# A nanobody against a CAP-Gly domain-containing protein

A phenylalanine on a short helix sits in the middle of this site, with loop residues and the chain's N-terminus nearby. The target is a CAP-Gly domain-containing protein from Clupeocephala, possibly just one domain of it, and the binder is a 116-residue nanobody. Every structure and effect here comes from a computer model's assessment of the interface, not from measurement.

Target: MDLQIGHRVRVLLPTGRISTGTLRYLGQPHGSSDFYLGVELELAENVKEVGTYQGQCYFDCKPGHGAFVAFSKLLLAWE

Starting nanobody: QVQLQESGGGLVQAGGSLRLSCAASGNTDSINVFGWYRQAPGKEREFVAGIFLIYTLYADSVKGRFTISRDNAKNTVYLQMNSLKPEDTAVYYCAAVDSVTGTRYWGQGTQVTVSS

Predicted structure:
Amino acid sequence: MDLQIGHRVRVLLPTGRISTGTLRYLGQPHGSSDFYLGVELELAENVKEVGTYQGQCYFDCKPGHGAFVAFSKLLLAWE
Amino acid sequence: QVQLQESGGGLVQAGGSLRLSCAASGNTDSINVFGWYRQAPGKEREFVAGIFLIYTLYADSVKGRFTISRDNAKNTVYLQMNSLKPEDTAVYYCAAVDSVTGTRYWGQGTQVTVSS
């Protein structure tokens, strides 16, 4: 299954929580050597996240609903 | 404790195709993520494609031209590169991630050169 913007995802957050959201970004953020998933979470998880990675904005979302997740932390994806 | 060996690089004309292979050996029990990265001269290493379980993802610059696949029986990951362009010229690296430890392993790289 090729991951695409708009796909629904379940992910393991850095906090250890399993959360559901919508894929809003796929890419290599500036200064990163890795590929990340930008996810708009159904529930607010981070007070400082609005689709920003290391000070640069990569996607828009509801305040506190944005997360960047490594590919290996993807648990499930569906259309 | 994991070794990655790339092969299949070479010189090809623009519009041509190549298939890269990455054979994994050693203690691969916890290796669930594989990826391909590339580095052109004077540029940072960039992500090309990744595979995790049944999920695949691609950098925008290669979508529709490159296909990543995995043969679990051979512990081998492939990158089929079609419609090659001179800007695809780079050293291509295989990477693997241990899901338990988070350790990332890199191959030595294989040169791909696309002539116009």
């Amino acid at each position: 299954m090729d991951l695409q913007i708009g796909h629904r995802v379940r992910v393991l957050l850095p906090t250890g929580r399993i959360s559901t959201g919508t894929l809003r970004y796929l890419g290599q953020p500036h200064g990163s050597s890795d590929f990340y998933l930008g996810v708009e979470l159904e529930l607010a998880e981070n007070v400082k996240e609005v689709g920003t990675y290391q000070g640069q904005c990569y996607f828009d979302c509801k305040p506190g609903h944005g997360a960047f997740v490594a590919f290996s932390k993807l648990l499930l994806a569906w259309e | 404790q994991v070794q990655l060996q790339e092969s299949g690089g070479g010189l090809v004309q623009a519009g041509g195709s190549l298939r890269l292979s990455c054979a994994a050996s050693g203690n691969t029990d916890s290796i669930n993520v594989f990826g391909w990265y590339r580095q052109a001269p004077g540029k940072e290493r960039e992500f090309v494609a990744g595979i995790f379980l049944i999920y695949t993802l691609y950098a925008d610059s290669v979508k529709g031209r490159f296909t990543i696949s995995r043969d679990n029986a051979k512990n081998t990951v492939y990158l089929q590169m079609n419609s090659l362009k001179p800007e695809d010229t780079a050293v291509y690296y295989c990477a693997a991630v241990d899901s338990v430890t988070g350790t990332r392993y890199w191959g030595q790289g294989t040169q791909v050169t696309v002539s116009s």

Numbering is sequential along each chain, not by an antibody scheme. Substitutions are always in the binder and are made on the template, meaning the best design so far.

## CDR2 and the hydrophobic patch

Within the binder, p.Tyr55Phe + p.Leu57Glu decreases predicted affinity. In the template, Tyr55 lies against target Met1, Leu3, Phe71, Leu74, Leu76 and Ala77 and hydrogen-bonds to the Ala77 backbone, while binder Leu57 meets target Leu3, Phe35 and Phe71. The variant cannot be placed reliably, but losing the hydroxyl and putting a charge among hydrophobic groups could both hurt.

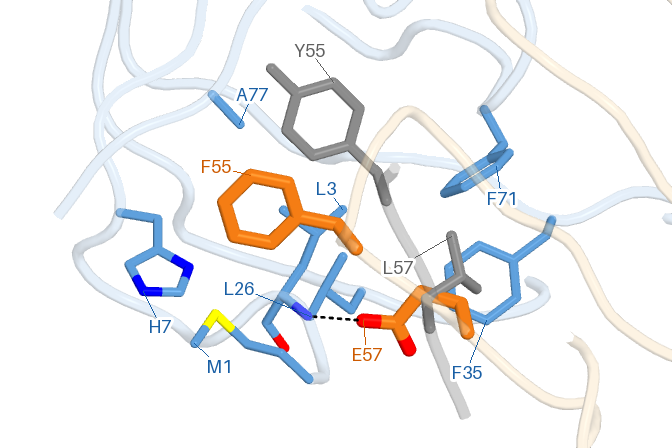
Substitutions p.Tyr55Phe + p.Leu57Glu, old side chains gray and new ones orange, with target residues including Leu3, Phe35, Phe71 and Ala77 in blue. Here and below, any dashes link polar atoms that lie close in one sampled model; the text follows the consensus of the predictions, so the two can differ.

Judged against the template, the p.Ile51Tyr + p.Tyr55Asn variant has a looser predicted hold. Binder Ile51 only grazes target Phe71, so trading the well-packed Tyr55 ring for a small amide seems the likelier cause, though there is no dependable structure to check.

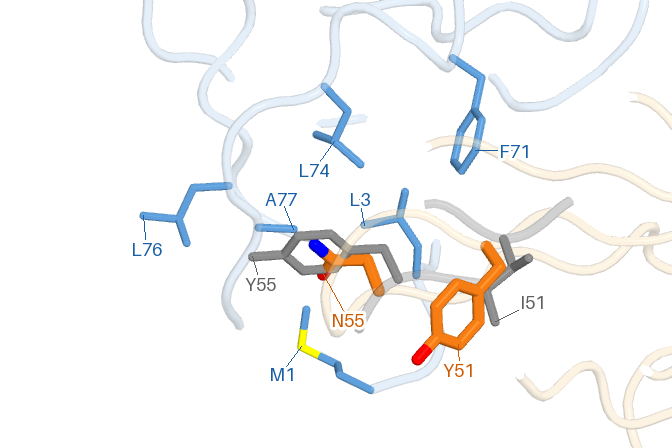
Substitutions p.Ile51Tyr + p.Tyr55Asn with target Met1, Leu3, Phe71, Leu74, Leu76 and Ala77.

The binder is changed by p.Ile54Val + p.Thr56Pro, with no net effect on modelled binding. Originally, both positions pair backbone to backbone with target Met1, and binder Thr56 also bonds to target Asp2 and Leu3. Valine makes no stable contact, and proline, which lacks a backbone NH, just brushes Asp2. The binder shifts, and new contacts, including its Val33 with target Phe71 and its Glu44 with target Ser33, may compensate. The template stays.

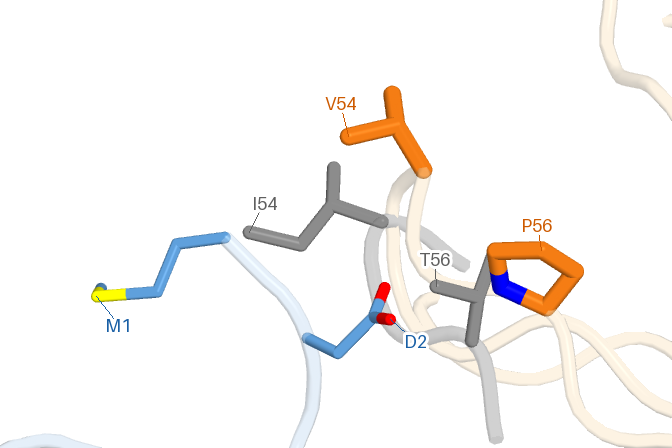
Substitutions p.Ile54Val + p.Thr56Pro beside target Met1 and Asp2.

Once p.Phe52Ser + p.Tyr55Lys is made, the binder is expected to grip far more loosely. Binder Phe52 normally covers target Phe71, Ser72 and Leu74. No trustworthy arrangement emerges, and removing both aromatic rings probably strips much of the cover from the patch.

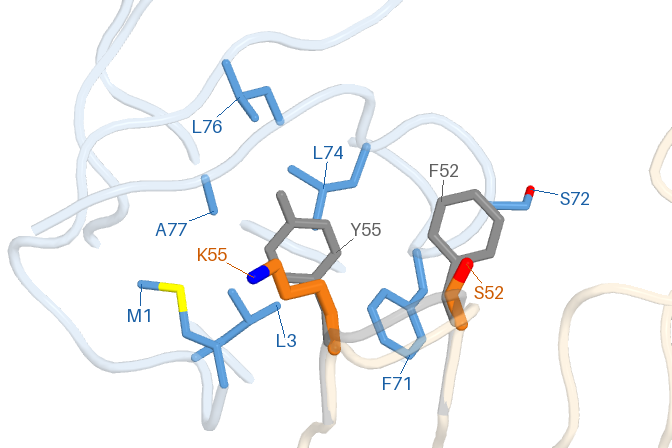
Substitutions p.Phe52Ser + p.Tyr55Lys, laid onto the template's pose, with target Leu3, Phe71, Ser72 and Leu74.

Relative to the template, p.Gly50Gln + p.Ala59Thr makes a much poorer predicted binder. Binder Gly50 lightly touches target Phe71, while binder Ala59 has no lasting contact. The variant's placement is uncertain, but a polar amide may be unwelcome beside that ring.

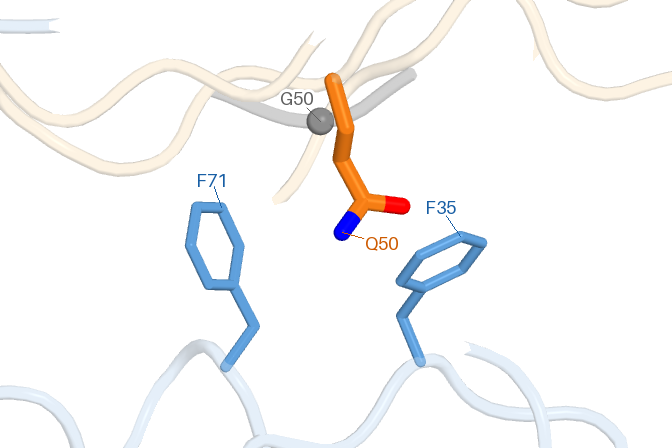
Substitution p.Gly50Gln near target Phe35 and Phe71.

The p.Leu57Trp + p.Arg104Phe variant is computed to be a much weaker binder than the template. It has no reliable docked position. Tryptophan may overfill the leucine's space, and phenylalanine cannot reproduce the salt bridge from binder Arg104 to target Asp34.

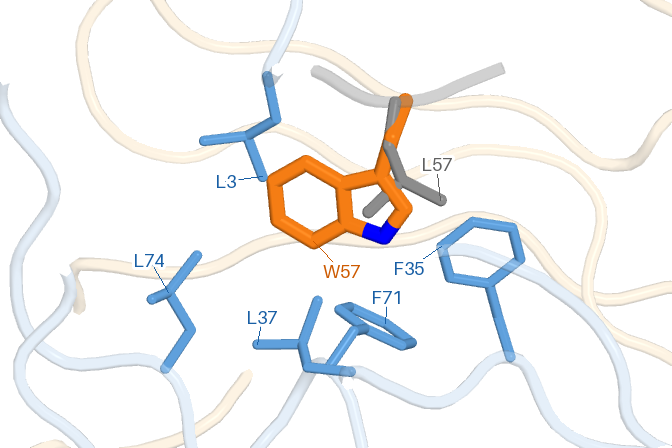
Substitution p.Leu57Trp among target Leu3, Phe35, Leu37, Phe71 and Leu74.

## CDR2 and the target's N-terminus

Within the binder, p.Phe52Arg + p.Thr56Arg increases predicted affinity. Arg52 still rests on target Phe71 and Ser72, and exchanges packing on target Leu74 for a hydrogen bond to its backbone. Binder Arg56 keeps the backbone pairing with target Met1 and Leu3 and turns the hydrogen bond to Asp2 into a salt bridge. Arginine's long stem and charged tip plausibly suit these partly polar spots, though the two contributions cannot be separated. This design becomes the template.

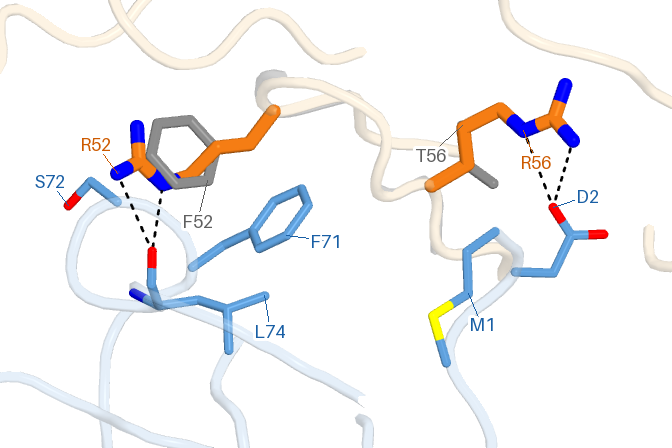
Substitutions p.Phe52Arg + p.Thr56Arg with target Met1, Asp2, Phe71, Ser72 and Leu74.

Judged against this template, the p.Arg56Pro + p.Ser99Gly variant's modelled hold is far looser. Binder Ser99 has no steady contact to lose, whereas proline cannot keep the bridge to target Asp2 and may disturb the backbone pairing. The complex is no longer modelled with confidence. Proline is tolerated in the earlier design, so the difference may reflect the loss of arginine rather than threonine, or the accompanying changes.

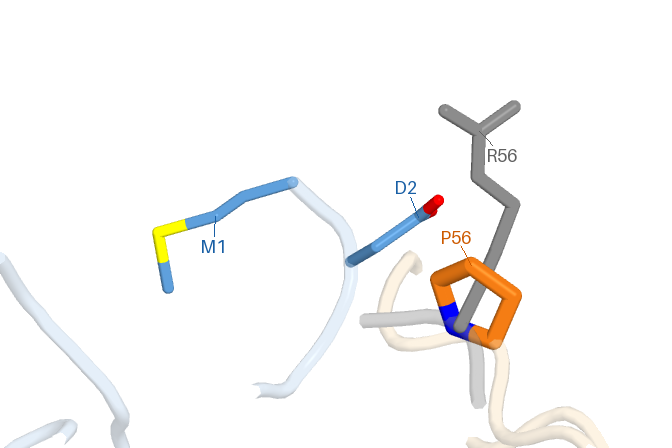
Substitution p.Arg56Pro beside target Met1 and Asp2.

## Around target Phe35, Phe71 and Lys73

The binder is changed by p.Ile51Pro + p.Leu57Phe, and a large predicted impairment follows. No convincing pose is found. Proline may distort the strand leading into CDR2, and a rigid ring may fit poorly where leucine meets target Leu3, Phe35 and Phe71.

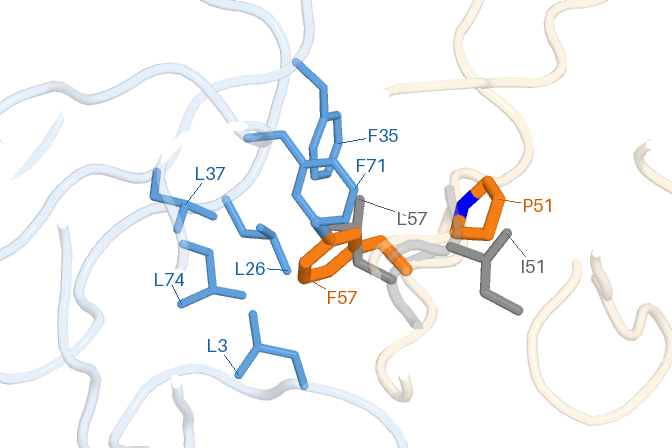
Substitutions p.Ile51Pro + p.Leu57Phe with target Leu3, Phe35, Leu37 and Phe71.

Once p.Gly50Arg + p.Leu57Arg is made, the predicted grip is far looser. Both positions face target Phe71 in the template. The new contacts are uncertain, but burying long, charged side chains against this hydrophobic surface is probably costly.

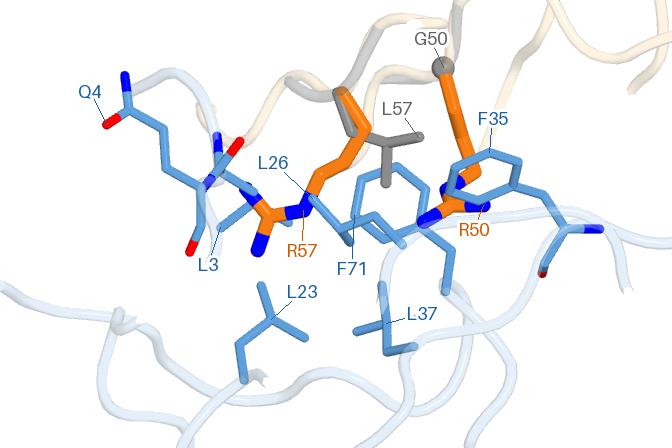
Substitutions p.Gly50Arg + p.Leu57Arg, laid onto the template's pose, with target Leu3, Phe35, Leu37 and Phe71.

Relative to the template, p.Leu57Ala + p.Gly102Asp makes a better predicted binder. Alanine gives up target Leu3 but still meets Phe35 and Phe71. In CDR3, where glycine has no stable contact, Asp102 forms a salt bridge with target Lys73. The charge pair, reduced crowding or both could be responsible, and both substitutions are carried forward.

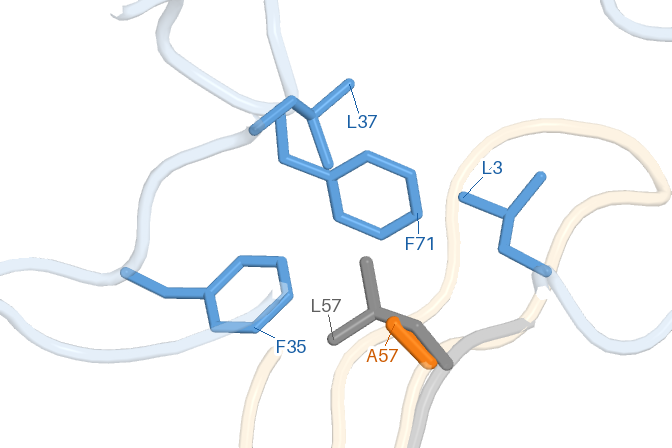
Substitution p.Leu57Ala among target Leu3, Phe35, Leu37 and Phe71.

The p.Ile54Gly + p.Asp102Asn variant, set against the template, is an equivalent binder in the model. Gly54 keeps the backbone bond to target Met1, which needs no side chain. Binder Asn102 only skims target Lys73, suggesting that the salt bridge is dispensable here, or that its loss is offset. The template is unchanged.

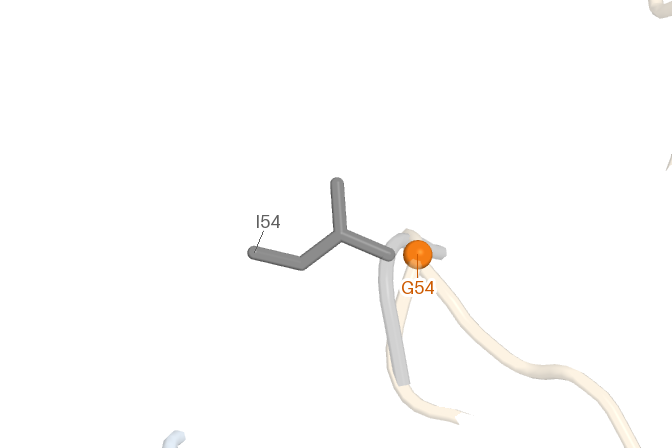
Substitution p.Ile54Gly, with no target residue close enough to draw.

Within the binder, p.Gly50Ile + p.Val97Thr raises computed affinity. Ile50 sits against target Phe35 and Phe71, where glycine offers almost nothing, and binder Phe47 gains packing on target Gln28, although binder Tyr55 loses touch with Phe71. Binder position 97 grazes target Ser72 either way, so filling a hydrophobic gap is the likelier, though unisolated, explanation. Both substitutions join the template.

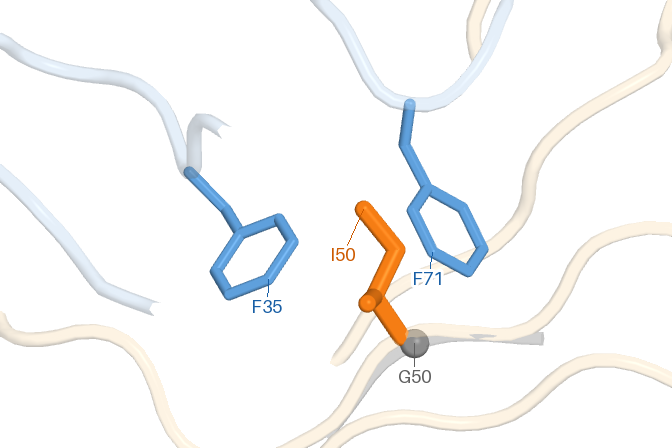
Substitution p.Gly50Ile near target Phe35 and Phe71.

## CDR2, CDR3 and the acidic edges

Judged against the template, the p.Ile50Thr + p.Arg56Gly variant's expected hold is much looser. Thr50 still reaches target Phe35 and Phe71 but is smaller and more polar. Binder Gly56 retains the backbone pairing without the bridge to target Asp2. Either change could account for the drop.

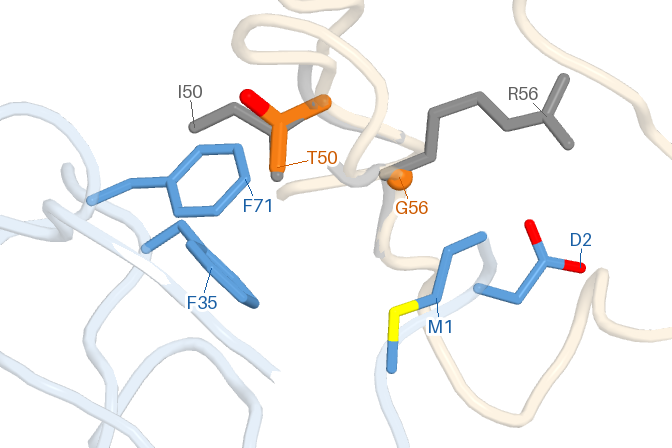
Substitutions p.Ile50Thr + p.Arg56Gly with target Met1, Asp2, Phe35 and Phe71.

The binder is changed by p.Arg56Gly + p.Asp102Ser, and predicted binding is greatly impaired. The bridges to target Asp2 and Lys73 disappear, as do contacts from binder Arg45 and Phe47 to target Gln28. Both Gly56 designs fare badly, which points toward the arginine without proving its role.

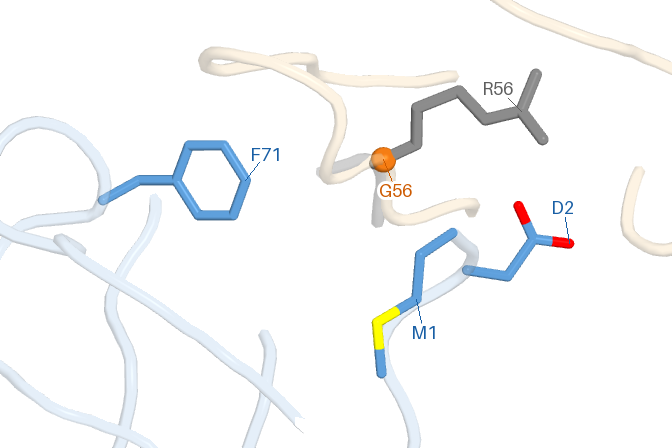
Substitution p.Arg56Gly with target Met1, Asp2 and Phe71.

Once p.Ile50Tyr + p.Tyr58Phe is made, the binder is predicted to grip much more loosely. Tyr50 keeps contact with target Phe35 and Phe71 and adds a hydrogen bond to target Asp34, while binder Phe58 lies more fully against target Asp2. These local gains do not explain the result. Binder Arg45 and Phe47 lose some contact with target Gln28, so the larger ring may be nudging the framework away.

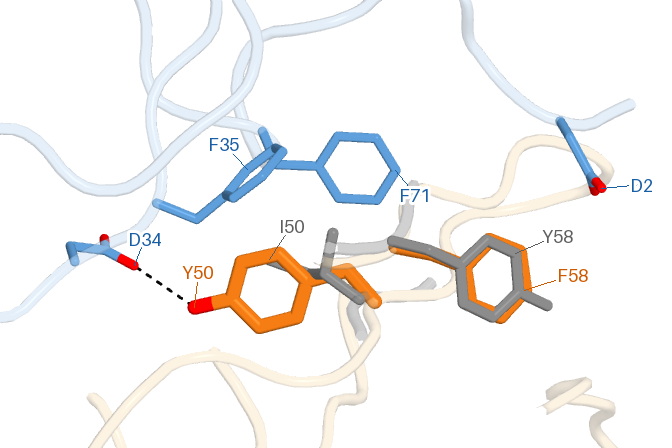
Substitutions p.Ile50Tyr + p.Tyr58Phe with target Asp2, Asp34, Phe35 and Phe71.

Relative to the template, p.Asn32His + p.Arg104Ser makes a poorer predicted binder. In CDR1, Asn32 hydrogen-bonds to the backbone of target Ser72. Binder Arg104 bonds to the backbone of target Ser33 and bridges to target Asp34. Neither replacement holds a steady contact, so the lost polar interactions are the probable cause.

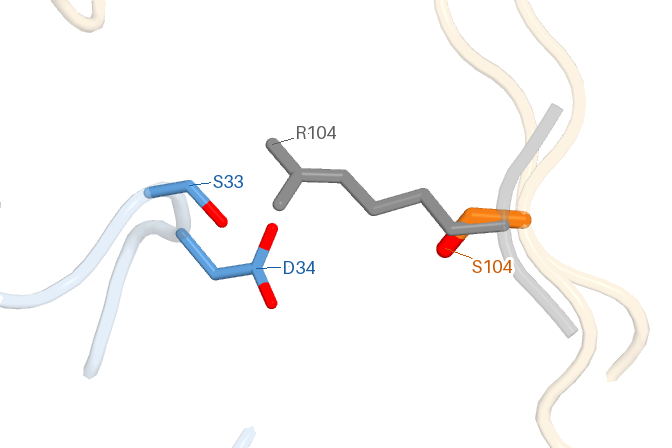
Substitution p.Arg104Ser beside target Ser33 and Asp34.

## The whole interface

The best design carries p.Gly50Ile + p.Phe52Arg + p.Thr56Arg + p.Leu57Ala + p.Val97Thr + p.Gly102Asp. Its predicted binding is far better than the starting nanobody's, and its interface is modelled with moderate confidence.

Final nanobody: QVQLQESGGGLVQAGGSLRLSCAASGNTDSINVFGWYRQAPGKEREFVAIIRLIYRAYADSVKGRFTISRDNAKNTVYLQMNSLKPEDTAVYYCAATDSVTDTRYWGQGTQVTVSS

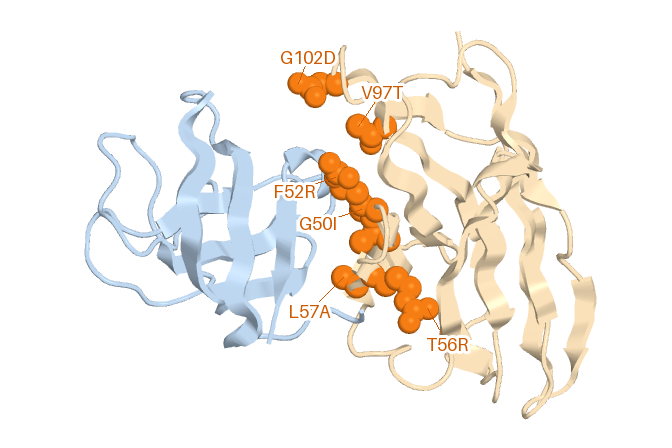
The final complex, with the target pale blue, the binder pale orange and side chains that differ from the start as orange spheres.

Because the substitutions come in pairs, preferences at single positions are inferences. The predictions favor a CDR2 that pairs its backbone with target Met1 and Leu3 and covers the hydrophobic patch without crowding it. That means a medium aliphatic side chain at binder position 50 against target Phe35 and Phe71, a small nonpolar one at 57, and tyrosine at 55 reaching target Leu74, Leu76 and Ala77. The side chain at binder position 54 seems to matter little.

Around that core, they favor binder arginines at 52 for the backbone of target Ser72 and Leu74, at 56 for target Asp2 and at 104 for target Asp34. Aspartate at binder position 102 complements target Lys73, though asparagine appears acceptable. In the binder, they disfavor charged, polar or aromatic side chains at 50, charged or bulky ones at 57, replacing Tyr55, and removing the arginines that face the target's aspartates.